Fitting a minibinder to a strand-and-loop surface of a gamma carbonic anhydrase family protein

The site on this target, a gamma carbonic anhydrase family protein from Oscillospiraceae, posed a mixed chemical problem. Valines, prolines and glycines in its loops and strands offered nonpolar surface and exposed backbone, while arginines and acidic residues lay close by. A binder had to cover the greasy parts without stranding polar groups away from water or a partner. All structures and binding effects described here were calculated, and only experiments could confirm them.

Target sequence: MEKEFQGRFPVVHPQARVAETAVLVGDVQVDAKANIWYSAVLRGDTGAIRIGEETSIQDNVTCHCEPDQPLLVGKKVTVGHNAVIHGCTIEDRCLIGMGAILLNGCVIGTGSIVGAGALVTQNTVIPPGSLALGSPARVVRALRPEEDAALDDDAAEYQFLMGQLPEQGGA

Starting binder, 84 residues: GRKLSKAEKDALLAEAREKSNEAYEEAGSSEAFWDKYFPDFDPDNPPDPDDPDDPFAQYFTDQALSYLYMGIITPEQYDAYEAQ

In the starting model, the binder's first helix presented Arg17 and Asn21 to target Glu91, and Tyr24 to target Arg93. Its second helix placed Ser30 against target Asp148 and Trp34 over the stretch from Pro127 to Ser130. A long binder loop ran past target Arg138 to Arg141, and binder Phe60 and Gln63 met target Val125. Each variant was compared with the parent, meaning the best design up to that point.

Ser20Tyr yielded a binder predicted to grip the target far less firmly than the parent. Ser20, in the binder's first helix, had only grazed target Pro128, whereas the tyrosine packed against it. Aromatic rings often sit well on proline, so this contact did not explain the loss. The ring may have been too bulky for a spot that suited a small residue. The swap was dropped.

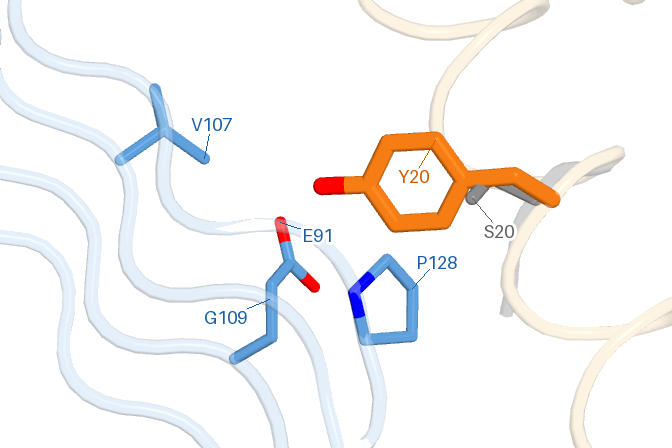
Ser20Tyr beside target Glu91, Val107 and Pro128, with the old side chain in gray, the new one in orange and the target's residues in blue. Only one of the repeated predictions is pictured each time, with dashes for its possible hydrogen bonds; the discussion ignores those that don't recur across predictions.

Glu31Asp destabilized the modelled complex. From the second helix, Glu31 had rested on target Pro145, but aspartate only brushed Ala142, Leu143 and Pro145. Elsewhere, binder Ser66 gained packing on target Val125. With the charge unchanged, the shorter reach was a possible cause, though it did not show that touching Pro145 was essential. Glu31 stayed.

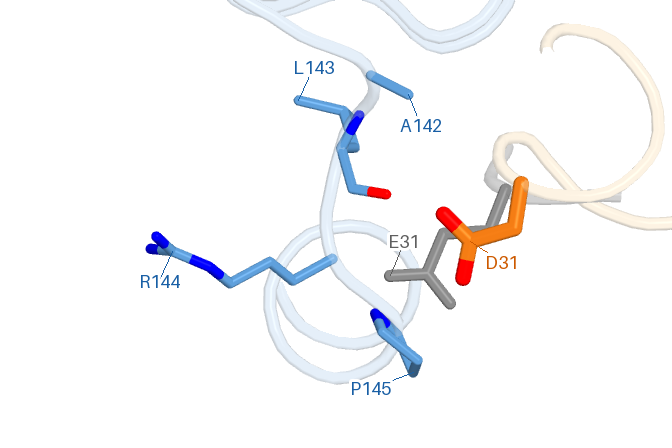
Glu31Asp near target Ala142, Leu143, Arg144 and Pro145.

When Tyr24Leu + Glu31Lys + Phe60Ala was introduced, the predicted complex was much weaker. No reliable binding arrangement emerged, so only the old contacts could be read. Tyr24 had hydrogen-bonded to target Arg93 and lain across Thr110, Gly111, Pro128 and Gly129, while Phe60, in the third helix, had covered target Pro127 and Val139. Removing both rings while reversing the charge at binder position 31 offered several ways to fail, none of them isolated. The parent was retained.

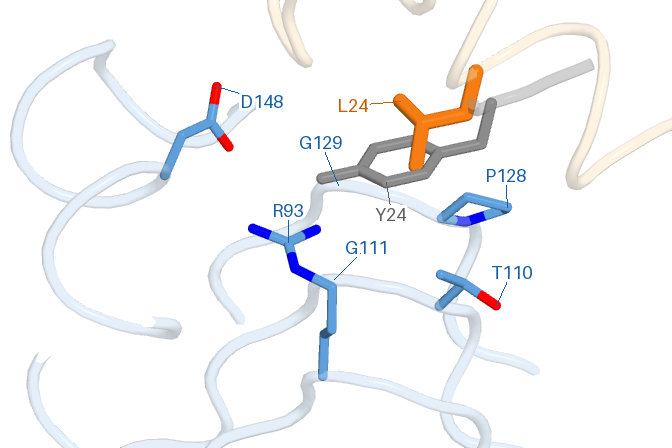
Tyr24Leu with target Arg93, Thr110, Gly111, Pro128, Gly129 and Asp148.

Under Trp34Val, computed affinity fell steeply. Trp34 had packed on target Pro127, Ser130, Val139 and Ala142 and hydrogen-bonded to the backbone at Pro128 and Gly129. The valine variant could not be placed on the target with confidence. A short, branched side chain probably could not span this patch as a ring did, and valine is also less comfortable in a helix. The swap was discarded.

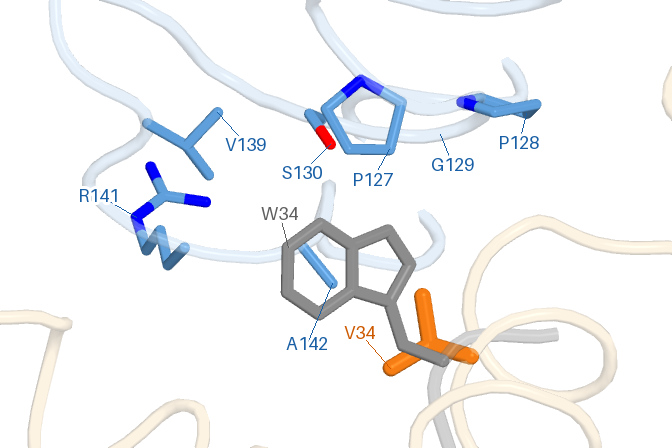
Trp34Val with target Pro127 to Ser130, Val139, Arg141 and Ala142.

The Ser30Ala variant had lower predicted affinity than the parent. Alanine kept the packing on target Gly129 and Leu143, but the hydrogen bonds to Asp148, including the one from the binder's backbone, disappeared. Binder Tyr24 picked up a hydrogen bond to Asp148, apparently without making up the difference. This suggested that a small hydroxyl side chain was useful for holding that carboxylate against the second helix, and Ser30 remained.

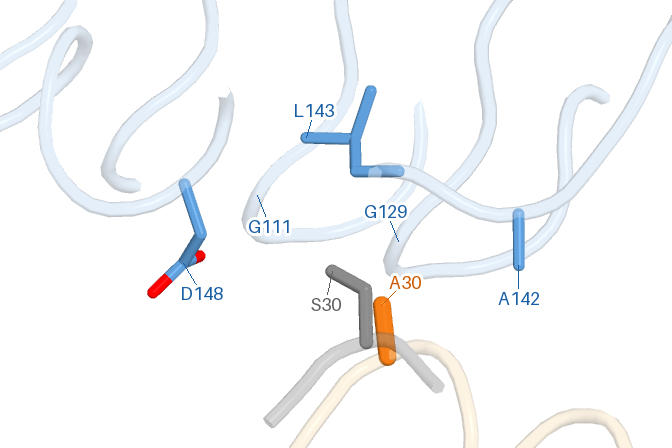
Ser30Ala among target Gly129, Ala142, Leu143 and Asp148.

Gln63Ala gave a binder expected to hold the target about as firmly as the parent did. Gln63, in the fourth helix, had packed on target Val107 and Val125. Alanine lost Val107, kept Val125 and made a backbone-to-backbone hydrogen bond with target Asn123. Either these changes offset each other or the long side chain had contributed little. With no clear gain, the swap was not carried forward.

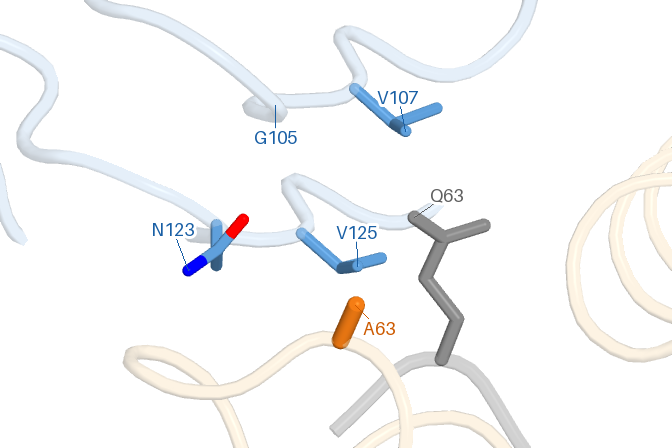
Gln63Ala near target Val107, Asn123 and Val125.

Thr61Ala stabilized the modelled complex. Both threonine and alanine made only glancing contact with target Asn123, so the local contacts gave no explanation. The differences appeared in the binder's long loop, where Asp48 gained packing on target Arg138 and Pro49 on target Pro136. Alanine favors a helix more than threonine does, and it may have let the third helix and the preceding loop settle better. This variant became the parent.

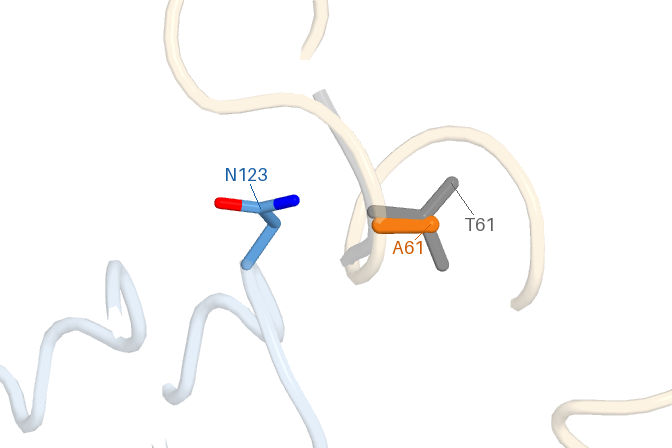
Thr61Ala beside target Asn123.

With Ser30Val + Trp34Phe + Pro43Tyr, the complex was predicted to be far weaker, and the model gave no trustworthy placement. Valine removed the hydroxyl that had faced target Asp148, phenylalanine lacked the ring NH that tryptophan could offer the target backbone, and tyrosine replaced a loop proline lying just within reach of target Val140 and Arg141. The earlier Ser30Ala result made position 30 a suspect, but the blame could not be divided. The combination was set aside.

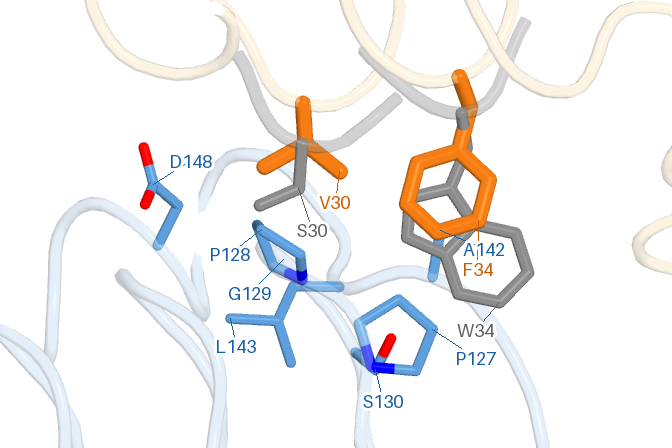
Trp34Phe and Ser30Val with target Pro127 to Ser130, Ala142, Leu143 and Asp148.

Pro43Arg sent predicted affinity sharply down. The proline had hardly touched target Val140 and Arg141, and the arginine found no lasting contact. Binder Arg17 gained packing on target Val107, but Trp34 came off target Pro127, and binder Asp48 lost its packing and salt bridge with target Arg138. Proline restricts the backbone, so it may have held the loop in shape for its neighbors, which would also fit the failure of the variant containing Pro43Tyr. A positive charge near Arg141 could have added to the cost. Pro43 was kept.

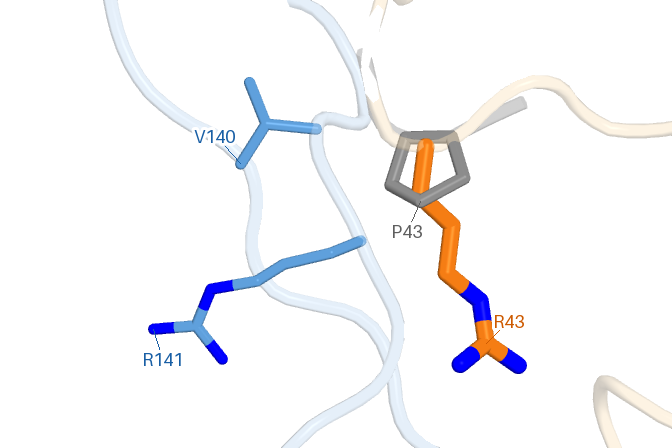
Pro43Arg next to target Val140 and Arg141.

For Lys6Arg + Tyr24Phe + Phe60Gln, computed affinity was lower than the parent's. Arg6, in the first helix, did not keep the lysine's contact with target Asp68. Phe24 still covered target Thr110, Pro128 and Gly129 but had no hydroxyl for Arg93. Gln60 preserved the backbone hydrogen bond with target Val125, while trading the packing on Pro127 and Val139 for Thr124, Arg138 and a hydrogen bond to the Ala137 backbone. Binder Tyr59 came to rest on target Val125 and Pro127, and binder Pro46 and Asp48 lost packing. The missing hydroxyl and the polar side chain beside a nonpolar patch were both plausible costs. The parent stood.

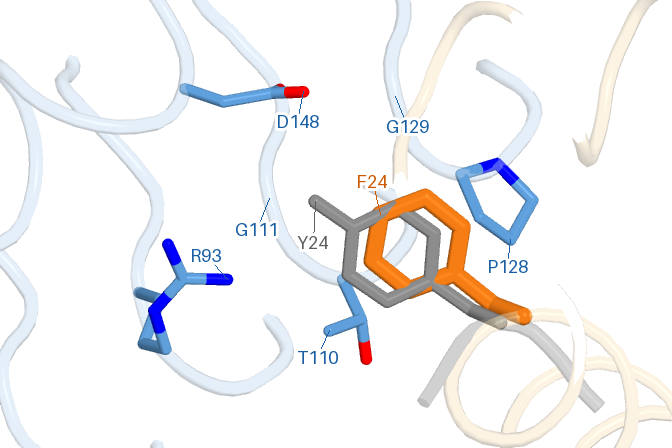
Tyr24Phe with target Arg93, Thr110, Gly111, Pro128, Gly129 and Asp148.

Glu31Tyr + Pro49Ile + Asp62Ser produced a binder with a looser predicted grip. Tyr31 spread over target Ala142, Arg144 and Pro145, more surface than the glutamate had reached. Ile49 stayed on target Arg138 but left Pro136, and Ser62, like the aspartate before it, scarcely met the target. Binder Asp50 gained a salt bridge with Arg138 as Asp48 lost its packing there, and Tyr24 hydrogen-bonded to target Asp148. Losing another loop proline might have outweighed the additions, but the swaps were not tested separately. None was kept.

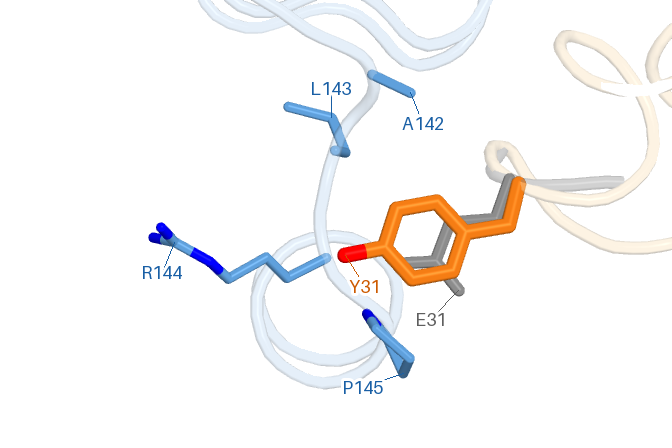
Glu31Tyr against target Ala142, Leu143, Arg144 and Pro145.

Trp34Phe + Pro55Lys + Gln63Glu made the modelled complex more stable. Phe34 packed on target Ser130, Val139, Arg141 and Ala142, without tryptophan's hydrogen bonds or its contact with Pro127. Neither proline nor lysine at binder position 55 engaged the target steadily, and Glu63 kept Val125 while leaving Val107. Binder Arg17 took up target Val107 and Phe41 gained Val139, while packing by Lys6, Glu31 and Asp48 lapsed. No single swap could claim the gain. Still, it showed that tryptophan's hydrogen bonds were dispensable in this setting, and it cast doubt on Trp34Phe as the cause of the earlier combined failure. All three swaps entered the new parent.

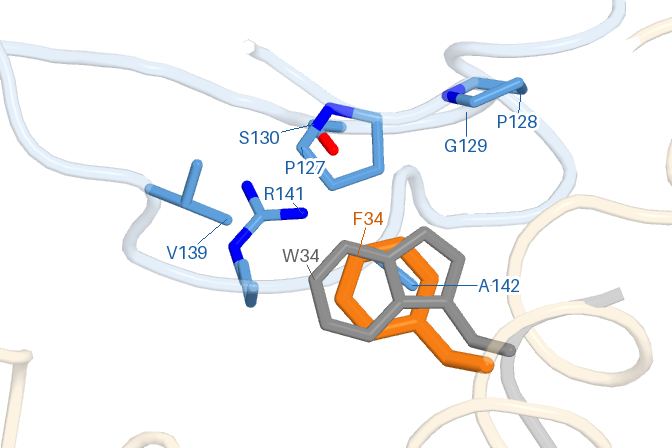
Trp34Phe with target Pro127 to Ser130, Val139, Arg141 and Ala142.

Once Phe34Pro was introduced, the predicted complex was much weaker. The phenylalanine's packing on target Ser130, Val139, Arg141 and Ala142 gave way to a model with no dependable binding position. Proline removed the aromatic surface and probably disrupted the second helix as well. Together with the valine result, this pointed to a need for a large ring here, and Phe34 stayed.

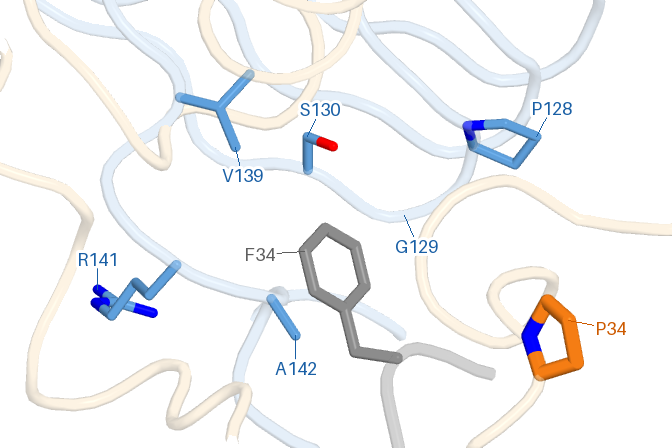
Phe34Pro, with the variant laid onto the earlier design's pose, near target Ser130, Val139, Arg141 and Ala142.

Under Arg17Met + Glu31Arg + Phe60Tyr, expected affinity dropped heavily. Again the binder could not be positioned reliably. In the parent, Arg17 had packed on target Val107, Glu31 had lain at the fringe near target Arg144, and Phe60 had covered target Pro127 and Val139. The swaps removed a positive charge near target Glu91, added one near Arg144 and brought a hydroxyl to a nonpolar patch. Any of these could have hurt, and none was adopted.

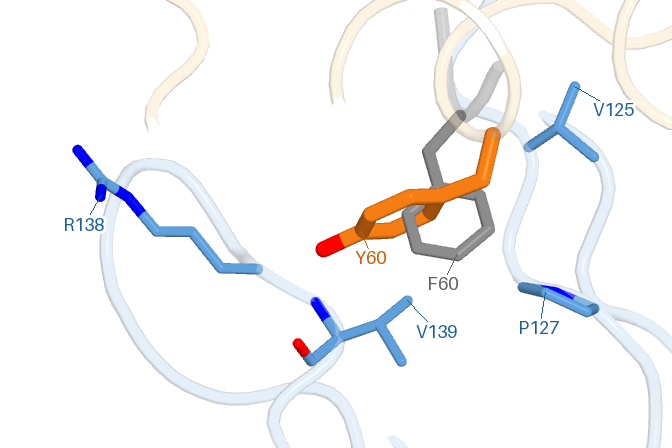
Phe60Tyr, with the variant superimposed on the earlier design's pose, beside target Val125, Pro127, Arg138 and Val139.

The Phe38Tyr + Phe41Ala + Glu63Val variant had far lower predicted affinity than the parent. Tyr38 still packed on target Pro127 and Val63 on target Val125, but Ala41 lost the phenylalanine's hold on target Val139 and Val140. Binder Arg17 gained a salt bridge with target Glu91, and Pro43 packed on target Arg141. Uncovering the valines was the most visible loss and a likely cause, although no variant tested it alone. The parent was unchanged.

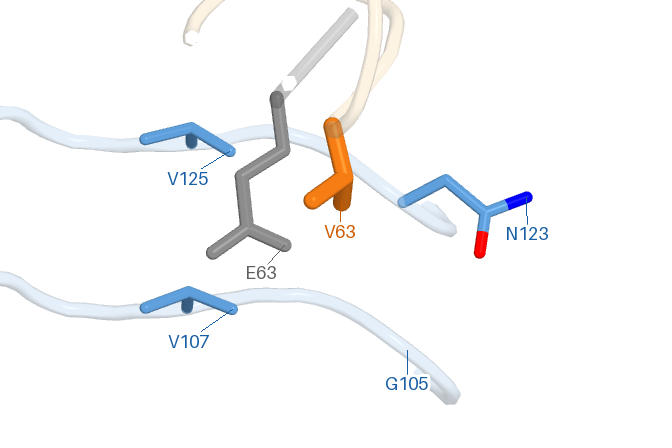
Glu63Val near target Val107, Asn123 and Val125.

Ser66Leu yielded a binder predicted to grip the target more firmly than the parent. Ser66, in the fourth helix, had only skimmed target Val125, and leucine packed against it. The longer nonpolar side chain probably shielded more of that valine from water, and it also suited a helix. The swap was kept.

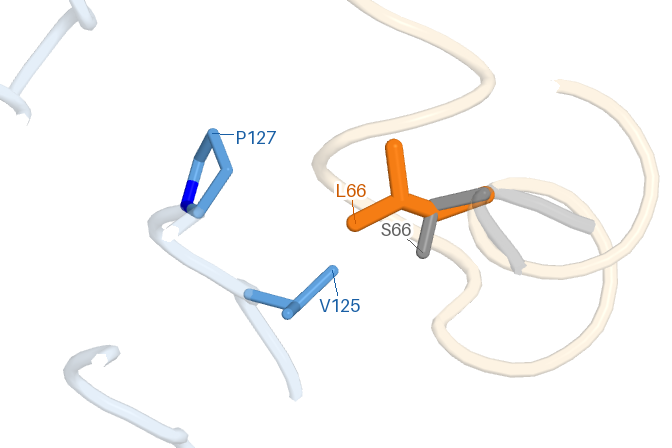
Ser66Leu beside target Val125 and Pro127.

The best design overall carried Trp34Phe + Pro55Lys + Thr61Ala + Gln63Glu + Ser66Leu. It was predicted to bind far better than the starting binder, with a confidently modelled interface.

Final binder sequence: GRKLSKAEKDALLAEAREKSNEAYEEAGSSEAFFDKYFPDFDPDNPPDPDDPDDKFAQYFADEALLYLYMGIITPEQYDAYEAQ

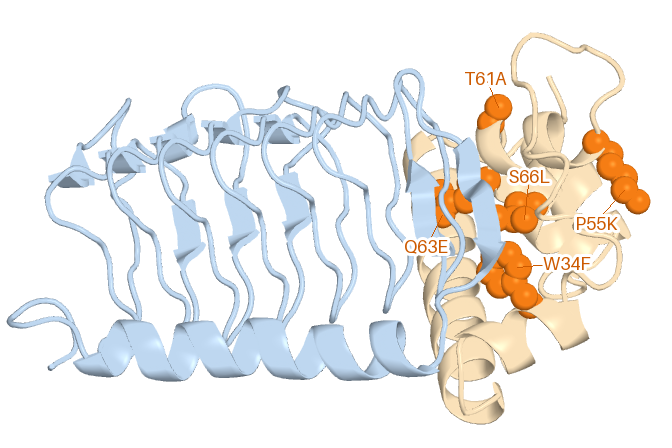
The whole final complex, with the target in pale blue, the binder in pale orange and the side chains that differ from the start as orange spheres.

For this target, the predictions favored nonpolar cover over Val125, Pro127, Val139 and Val140. The clearest evidence was for an aromatic ring at binder position 34 and a leucine at 66. Phenylalanines at 38, 41 and 60 completed that cover, though they were only ever changed alongside other swaps. On the polar side, the predictions favored Ser30 facing target Asp148 and, less certainly, Tyr24 reaching Arg93. The best model also kept binder Arg17 and Asn21 at target Glu91, Asp48 at target Arg138, and a backbone hydrogen bond between Phe60 and target Val125.

Away from the main contacts, the predictions favored alanine at binder position 61 and proline at 43, while position 63 accepted glutamine, alanine or glutamate. They argued against tyrosine at 20, valine or proline at 34, and aspartate at 31, where no variant that replaced the glutamate improved on its parent. Added contact alone was a poor guide, since predicted affinity could fall even when a larger side chain covered more of the target.